Interface mutations in a minibinder against a Lactobacillaceae acyl-CoA hydrolase

The target is an acyl-CoA hydrolase from Lactobacillaceae: MSNQSQPQIVTCRQTLSVTNHRVLASDLNHHDTVYGGRLLEMLDGTASISASRAARVDTVTASLDQLNFIAPYQLEDSFCIETYVSGIGGRSLEVFAKIIGEHLDSGERYLGLTAFLTFVIPEKGIQLPTLQPITAEEKMVCAGFSDRKAQRIANLQRQKEFQAGLSLKHPWDLN

The starting design is a 65-residue minibinder: SSEAERRAFAKLFNYVRNVEEDEENQDDRPLIFAVIESLKRQFARRFGISVATVEAMLRRAKAAS

Predicted structure:
């Protein structure tokens, strides 16, 4: 008997995934701050774990939304990627991510990045749990899910029209 | 390889079929279809064929099932 058939409640905390990382020289661009691409790679990996903890089936990343680079991370820092599920649809999950930096010499902590990632479940017959936020932050983040999802879907339609207008010719071909 | 291509195609076909057979989850269909289209492009790129060819392969597999 599969437990996938039971309606369940999952808290945001039960989906919490954490990646704690000391900044290395190999992470840095020539301005001595962490490459945004490096952050995005680790962000997707960490967030996919949160999605899996709620879904317990394969998920596929569908989008990254509202990415905000607030402050850079530097060699003397660590950063901690914290992710938790912030919304659940019929066959989709939204994951909230924040990346908290810490100056290792002082212990001062700061917010350097926030984002939302959406994962979809291509398998059929999966009943996703009901999400229960507990903390004030979780309640604030989860309360925005419905609007963020509606905007995400509307943007897909606008992007289809926009993309149809983009040239696929080599940039050196003038017709 | 031929075996790697067959396994990857079987996974893609299963996902496409599951979405087409799912009549109840309408609000997520735009997101899922966008992901499916991305997966078709990834398959095409990985195995050096056009997206049109991938779609023809999917149509043939559906007809055979």
């Amino acid at each position: 008997m599969s437990n996938q058939s039971q309606p369940q409640i999952v808290t945001c905390r039960q989906t919490l995934s954490v990646t704690n990382h000391r900044v290395l020289a190999s992470d840095l661009n020539h301005h001595d701050t962490v490459y945004g691409g490096r952050l995005l790679e680790m962000l997707d990996g960490t967030a996919s774990i949160s999605a899996s903890r709620a879904a317990r089936v394969d998920t596929v990343t569908a989008s990254l939304d509202q990415l905000n680079f607030i402050a850079p991370y530097q060699l003397e820092d660590s950063f901690c990627i914290e992710t938790y599920v912030s919304g659940i649809g019929g066959r989709s999950l939204e994951v909230f991510a924040k990346i908290i930096g810490e100056h290792l010499d002082s212990g001062e902590r700061y917010l350097g990045l926030t984002a939302f990632l959406t994962f979809v479940i291509p398998e059929k017959g999966i009943q996703l749990p009901t999400l229960q936020p507990i903390t004030a932050e979780e309640k604030m983040v989860c309360a925005g899910f419905s609007d963020r999802k509606a905007q995400r879907i509307a943007n897909l339609q606008r992007q289809k029209e926009f993309q149809a207008g983009l040239s696929l010719k080599h940039p050196w071909d003038l017709n | 390889s031929s075996e790697a291509e067959r396994r990857a195609f079987a996974k893609l076909f299963n996902y496409v079929r599951n979405v087409e057979e799912d009549e109840e989850n309408q609000d997520d269909r735009p997101l899922i279809f966008a992901v499916i289209e991305s997966l078709k492009r990834q398959f095409a790129r990985r195995f050096g064929i056009s997206v049109a060819t991938v779609e023809a392969m999917l149509r043939r597999a559906k007809a055979a099932s």

The site on the target has a largely nonpolar floor of strand residues, including Val60, Ala62, Thr118 and Val120. A target helix contributes Lys149, Arg152, Ile153 and Leu156, and loops supply Asp58, Gly89 to Arg91, and Ile121 to Lys124. The binder's first helix lies against the last of these loops, its second helix meets the strands and the target helix, and the acidic loop between them faces target Arg91 and Lys149. All structures and outcomes here are computed rather than measured, with each effect judged by comparing predicted interfaces.

The first step is A34Q, in the binder's second helix, where Ala34 rests against target Leu156. The predicted verdict is neutral, and the starting sequence remains the working design. Gln34 only grazes target Ala62 and Leu156, so the longer polar side chain seems to be accommodated without finding a useful partner.

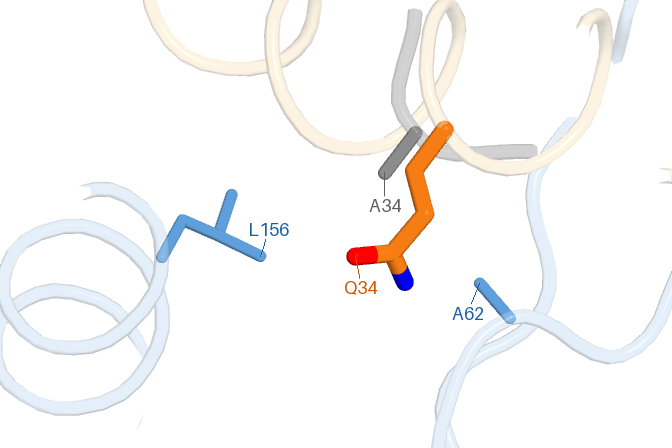
A34Q is shown with the old side chain in gray, the new one in orange, and target Ala62 and Leu156 in blue. Only one of the repeated predictions is pictured each time, with dashes for its possible hydrogen bonds; the discussion ignores those that don't recur across predictions.

D28T changes a binder loop residue with several partners. Asp28 hydrogen bonds to the backbone of target Gly90, Arg91 and Ser92 and to the Ser92 side chain, lies against Arg91, and forms a salt bridge with Lys149. Adding D28T is expected to make binding far weaker, so Asp28 stays. The binder can no longer be placed reliably. Threonine is branched and uncharged, and probably cannot replace a carboxylate that accepts hydrogen bonds while pairing with a lysine.

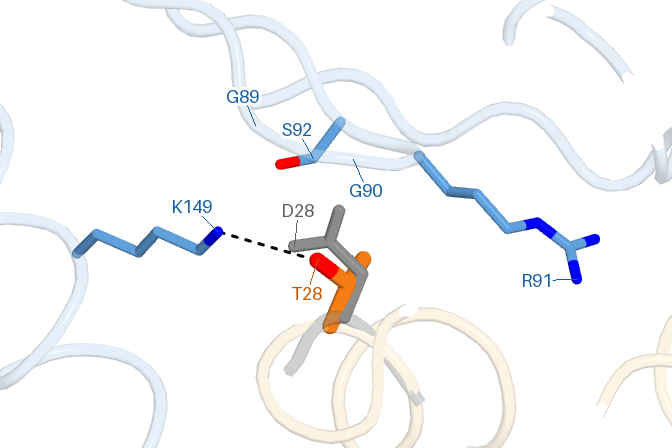
D28T is shown with target Gly89 to Ser92 and Lys149.

The next mutation is D22E, at a loop aspartate that leans on target Arg91 and pairs with its charge. The resulting binder is predicted to be about as tight as the working design, which is unchanged. Glu22 keeps both interactions, suggesting that the flexible arginine can meet an acid of either length.

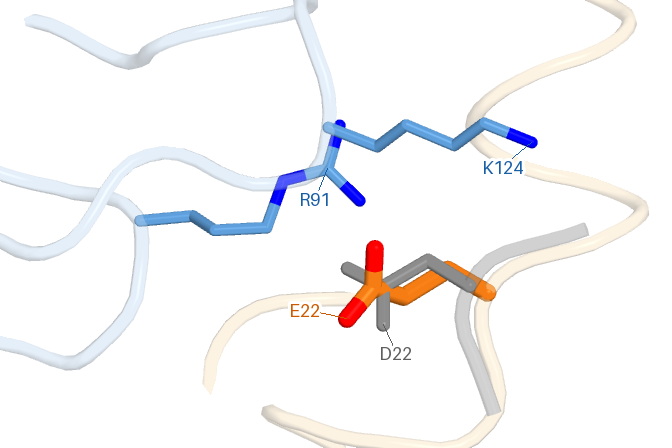
D22E is shown with target Arg91 and Lys124.

D28N puts an amide in place of the binder carboxylate that engages target Gly90 to Ser92 and Lys149. The computed verdict is a large loss, and the mutation is dropped. There is no dependable pose from which to read contacts. Asparagine is close to aspartate in size and shape, however, so the likely cause is the missing charge and the exchange of a hydrogen bond acceptor for a donor.

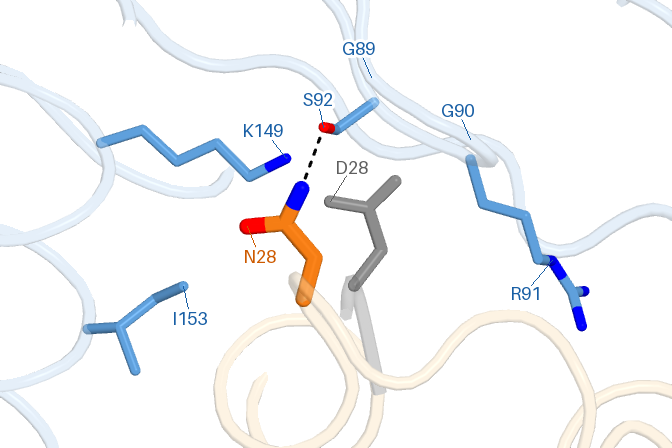
D28N is shown with target Gly89 to Ser92, Lys149 and Ile153.

K11Y and D22Q come together. Lys11, in the binder's first helix, only brushes target Asp58, while Asp22 has its salt bridge to target Arg91. Adding the pair is predicted to weaken binding greatly, and neither is kept. The model leaves the binder's position uncertain. Each mutation removes a charge near an opposite charge on the target, which may explain the loss, but their shares cannot be separated.

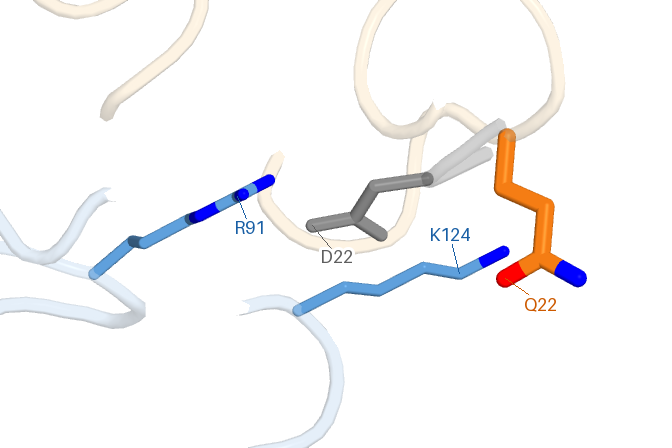
D22Q is shown with target Arg91 and Lys124.

L31F is evaluated in the second helix, where Leu31 sits against target Arg152 and Ile153. The result is a looser predicted binder than the working design, and leucine is retained. The phenylalanine variant has no trustworthy docked arrangement. A rigid, flat ring may fit beside the target helix less well than the smaller, branched leucine.

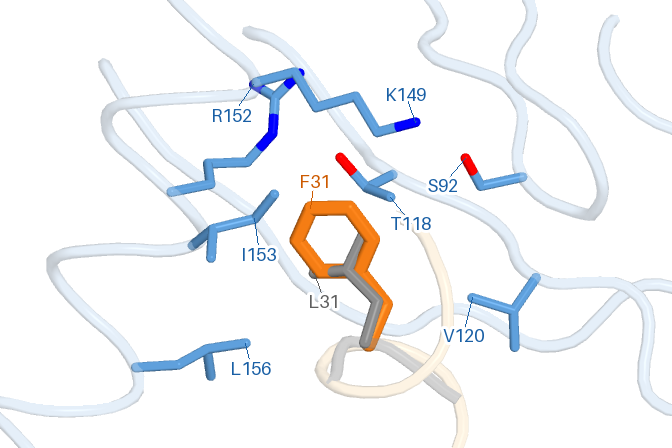
L31F is shown among target residues including Thr118, Arg152, Ile153 and Leu156.

E21D shortens a first-helix glutamate that forms a salt bridge with target Lys124. The modelled verdict is neutral, and Glu21 stays. Asp21 hardly reaches the lysine, so that bridge apparently contributes little, as is common for charge pairs exposed to water.

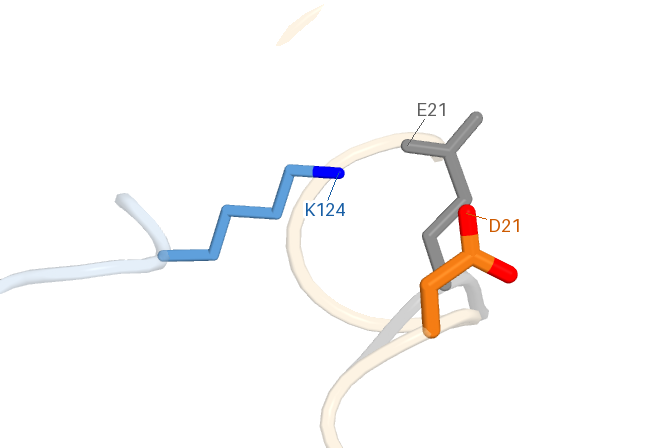
E21D is shown with target Lys124.

V19L enlarges a first-helix residue that makes only glancing contact with target Arg91 and Pro122. Adding it is expected to make binding far tighter, and it enters the working design. Leu19 settles against Pro122. Elsewhere, binder Pro30 gains contact with target Leu156 and binder Leu31 with target Thr118, while binder Asp28 and Ile32 stop packing against Arg91 and Ile32 also leaves target Val120. Leucine's extra reach probably fills a gap beside the proline ring, and its greater preference for helices may help too.

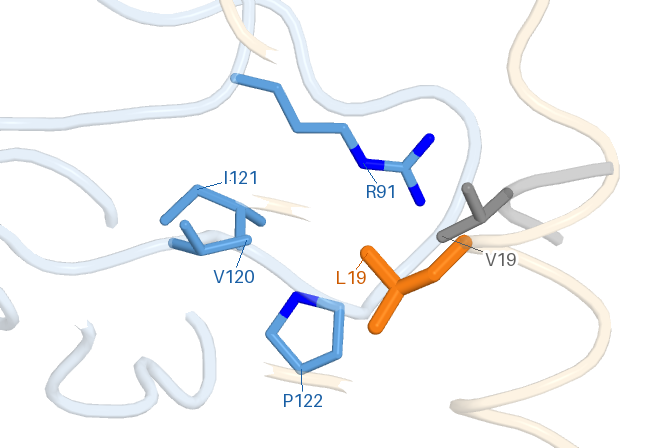
V19L is shown with target Arg91, Val120, Ile121 and Pro122.

V35A trims a second-helix valine that lies on target Val60, Ala62 and Val120. This binder is predicted to be tighter than the working design and replaces it. Ala35 still touches Val60 and Val120. Binder Ala34 now meets target Ala62 and binder Ser38 hydrogen bonds to the backbone of target Thr61, although binder Asp27 loses its salt bridge to target Lys149. The smaller side chain plausibly lets the helix sit closer to the strands.

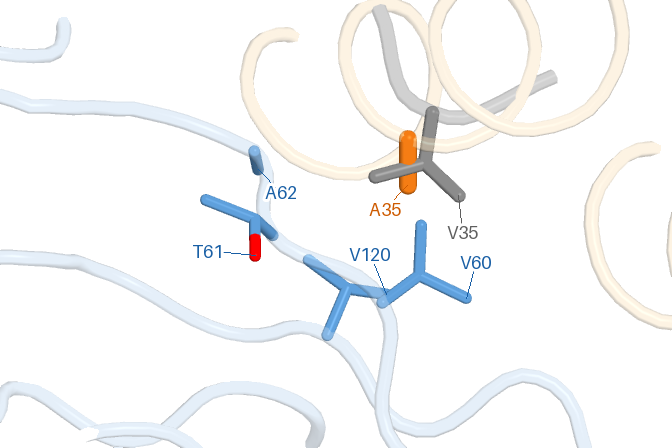
V35A is shown with target Val60, Thr61, Ala62 and Val120.

F13L and N25D form the next step. Phe13 in the first helix has no lasting contact with the target, and Asn25 in the loop rests on target Gly90 and Arg91. The predicted verdict is a loss, and both are discarded. Leu13 likewise makes no steady contact, Asp25 only skims the two target residues, and binder Asp28 loses its hydrogen bonds to the backbone of Gly90 to Ser92. Another negative charge may distort this already acidic loop, though an effect of F13L on the binder's fold cannot be excluded.

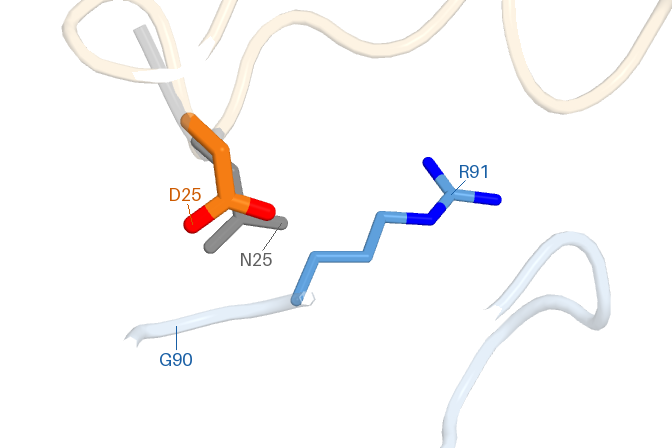
N25D is shown with target Gly90 and Arg91.

Q42I replaces a second-helix glutamine that just reaches target Val60. Adding it is expected to make binding much weaker, so Gln42 remains. Ile42 finds no stable partner. Binder Tyr15 loses its packing against target Asp58 and binder Leu19 against target Arg91 and Pro122, while binder Asn14, Asp27 and Asp28 pick up contacts with target Glu123, Lys149 and Arg91, respectively. This suggests that the binder shifts, but the contacts at position 42 do not explain why.

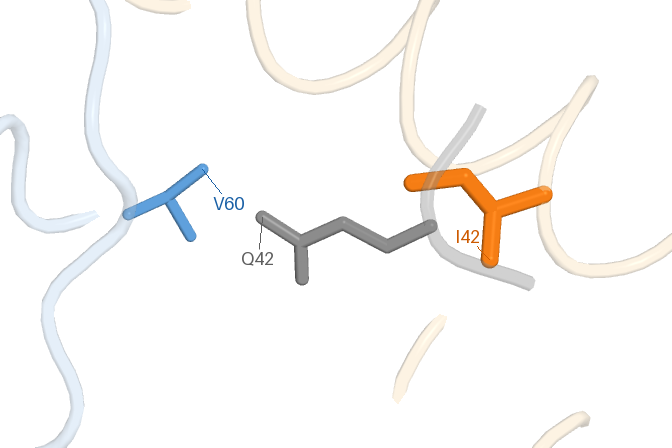
Q42I is shown with target Val60.

D22Q and N25Y are evaluated together in the binder loop, where Asp22 pairs with target Arg91 and Asn25 touches Gly90 and Arg91. The predicted result is a far looser binder, and the working design stands. Tyr25 lies against Arg91, but Gln22 has only faint contact with it and with target Lys124. Binder Leu19 also loses Arg91, and binder Asp28 its bond to the Gly90 backbone. The missing salt bridge is a plausible cause, since both steps containing D22Q fare badly, but neither isolates it, and the bulky tyrosine could also displace the loop.

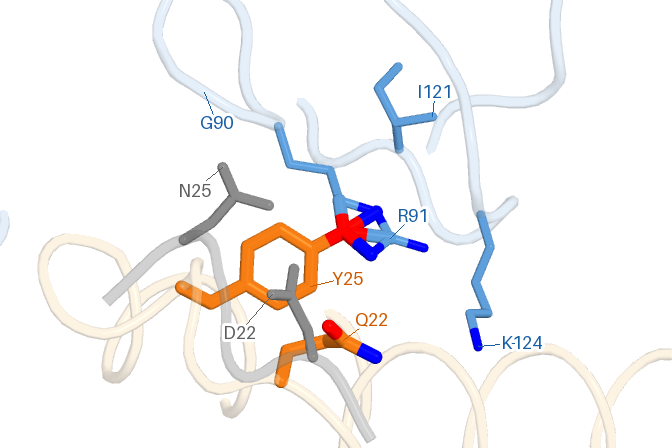
N25Y and D22Q are shown with target Gly90, Arg91, Ile121 and Lys124.

L39Y alters a second-helix leucine in contact with target Val60. The computed verdict is a large loss, and Leu39 is kept. Tyr39 still touches Val60, while binder Pro30 parts from target Leu156. The larger ring may tilt the helix, although so small a change in contacts does not account for the size of the loss.

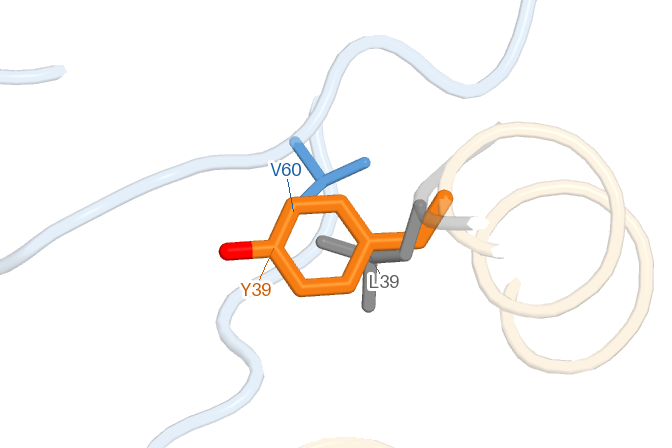
L39Y is shown with target Val60.

A35H introduces a ring where binder Ala35 meets target Val60 and Val120. Adding it is predicted to make binding far weaker, and alanine stays. No reliable pose emerges. With alanine ahead of valine and histidine far behind alanine, the simplest reading is that this nonpolar spot has little room, particularly for a polar ring.

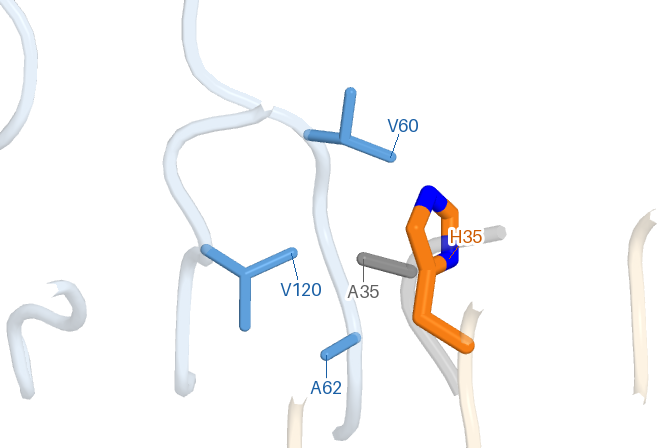
A35H is shown with target Val60, Ala62 and Val120.

L31W revisits binder Leu31, which now sits among target Thr118, Arg152, Ile153 and Leu156. The variant is modelled as a looser binder than the working design and is set aside. Trp31 keeps all but Leu156, reaches target Ala62 and Lys149, and hydrogen bonds to target Ser63, while binder Pro30 loses Ile153. As with phenylalanine, the ring probably fits poorly, and its new contacts may come at the expense of neighboring packing.

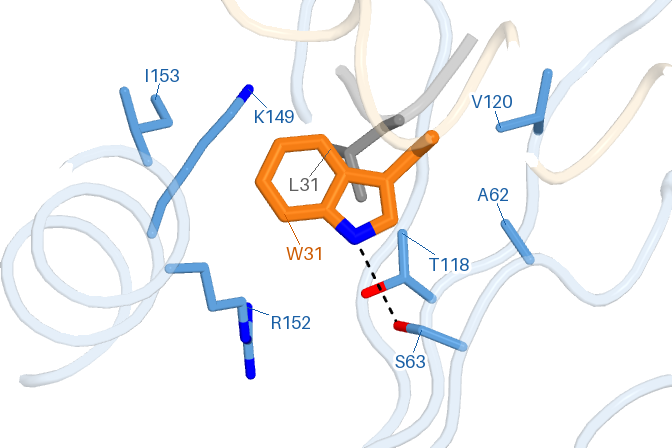
L31W is shown among target residues including Ala62, Ser63, Thr118, Arg152 and Ile153.

D28E and S38E are made together. Binder Asp28 holds target Gly90 to Ser92 and Lys149, and binder Ser38 bonds to the backbone of target Thr61. The predicted verdict is a gain, and both join the working design. Glu28 gives up the Ser92 backbone bond but keeps the other hydrogen bonds and the salt bridge, and it packs against target Gly89 and Lys149. Glu38 trades the Thr61 bond for contact with target Val60. Binder Asp27 regains Lys149, and the backbone of binder Asn18 bonds to Arg91. Unlike threonine and asparagine, glutamate preserves the carboxylate at position 28, which likely explains why it is tolerated, but the gain cannot be assigned to either mutation alone.

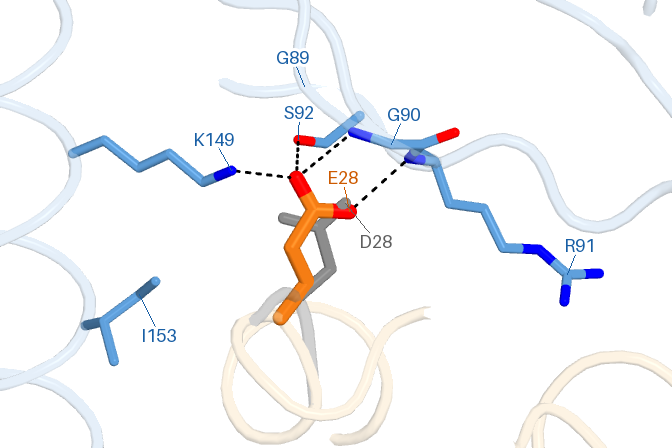
D28E is shown with target Gly89 to Ser92, Lys149 and Ile153.

Y15Q is paired with E24D. Tyr15 in the first helix hydrogen bonds to target Asp58 and lies against Asp58, Pro122 and Glu123, whereas Glu24 in the loop has no steady partner on the target. Adding both is expected to leave binding about the same, and neither is adopted. Gln15 touches only Pro122, and Asp24 remains unengaged. Binder Asn18 loses a bond to the Pro122 backbone, and binder Ala35 its contact with target Val60. The tyrosine seems replaceable, though the contacts do not show why these losses cost so little.

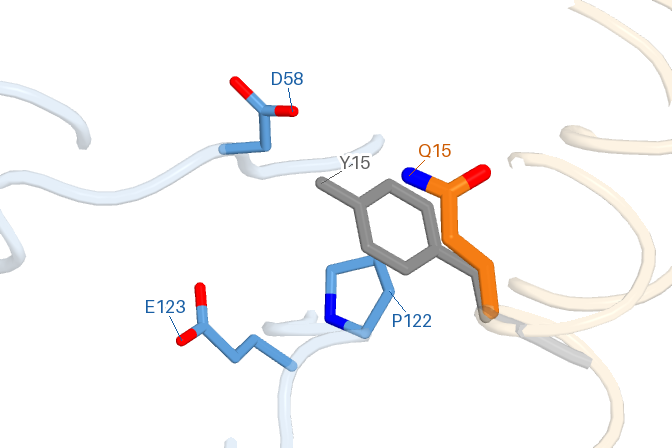
Y15Q is shown with target Asp58, Pro122 and Glu123.

The best design overall carries V19L, D28E, V35A and S38E. It is predicted to bind far better than the start, and its interface is modelled with confidence.

Its sequence is: SSEAERRAFAKLFNYVRNLEEDEENQDERPLIFAAIEELKRQFARRFGISVATVEAMLRRAKAAS

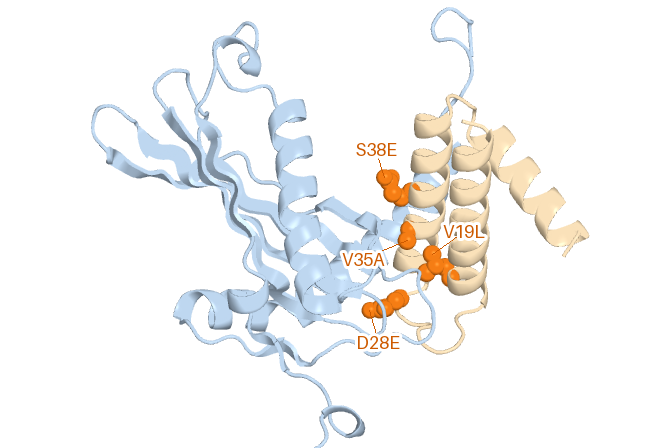
The final complex is shown with the target in pale blue, the binder in pale orange, and side chains that differ from the start as orange spheres.

Against this target, the predictions favor a carboxylate at binder position 28 to engage target Gly90 to Ser92 and Lys149. Aspartate serves, as does glutamate in the company of Glu38, while the uncharged replacements fare very badly. They also favor an acid of either length at position 22 facing target Arg91, and asparagine at 25, although the evidence against alternatives at both comes from paired mutations.

For packing, the predictions favor modest aliphatic side chains: Leu19 against target Pro122, Leu31 between target Thr118 and the target helix, a small Ala35 over target Val60 and Val120, and Leu39 beside Val60. They argue against aromatic rings at binder positions 31, 35 and 39, and against isoleucine in place of Gln42. Binder positions 15, 21, 24 and 34 accept the mutations tried with little predicted effect.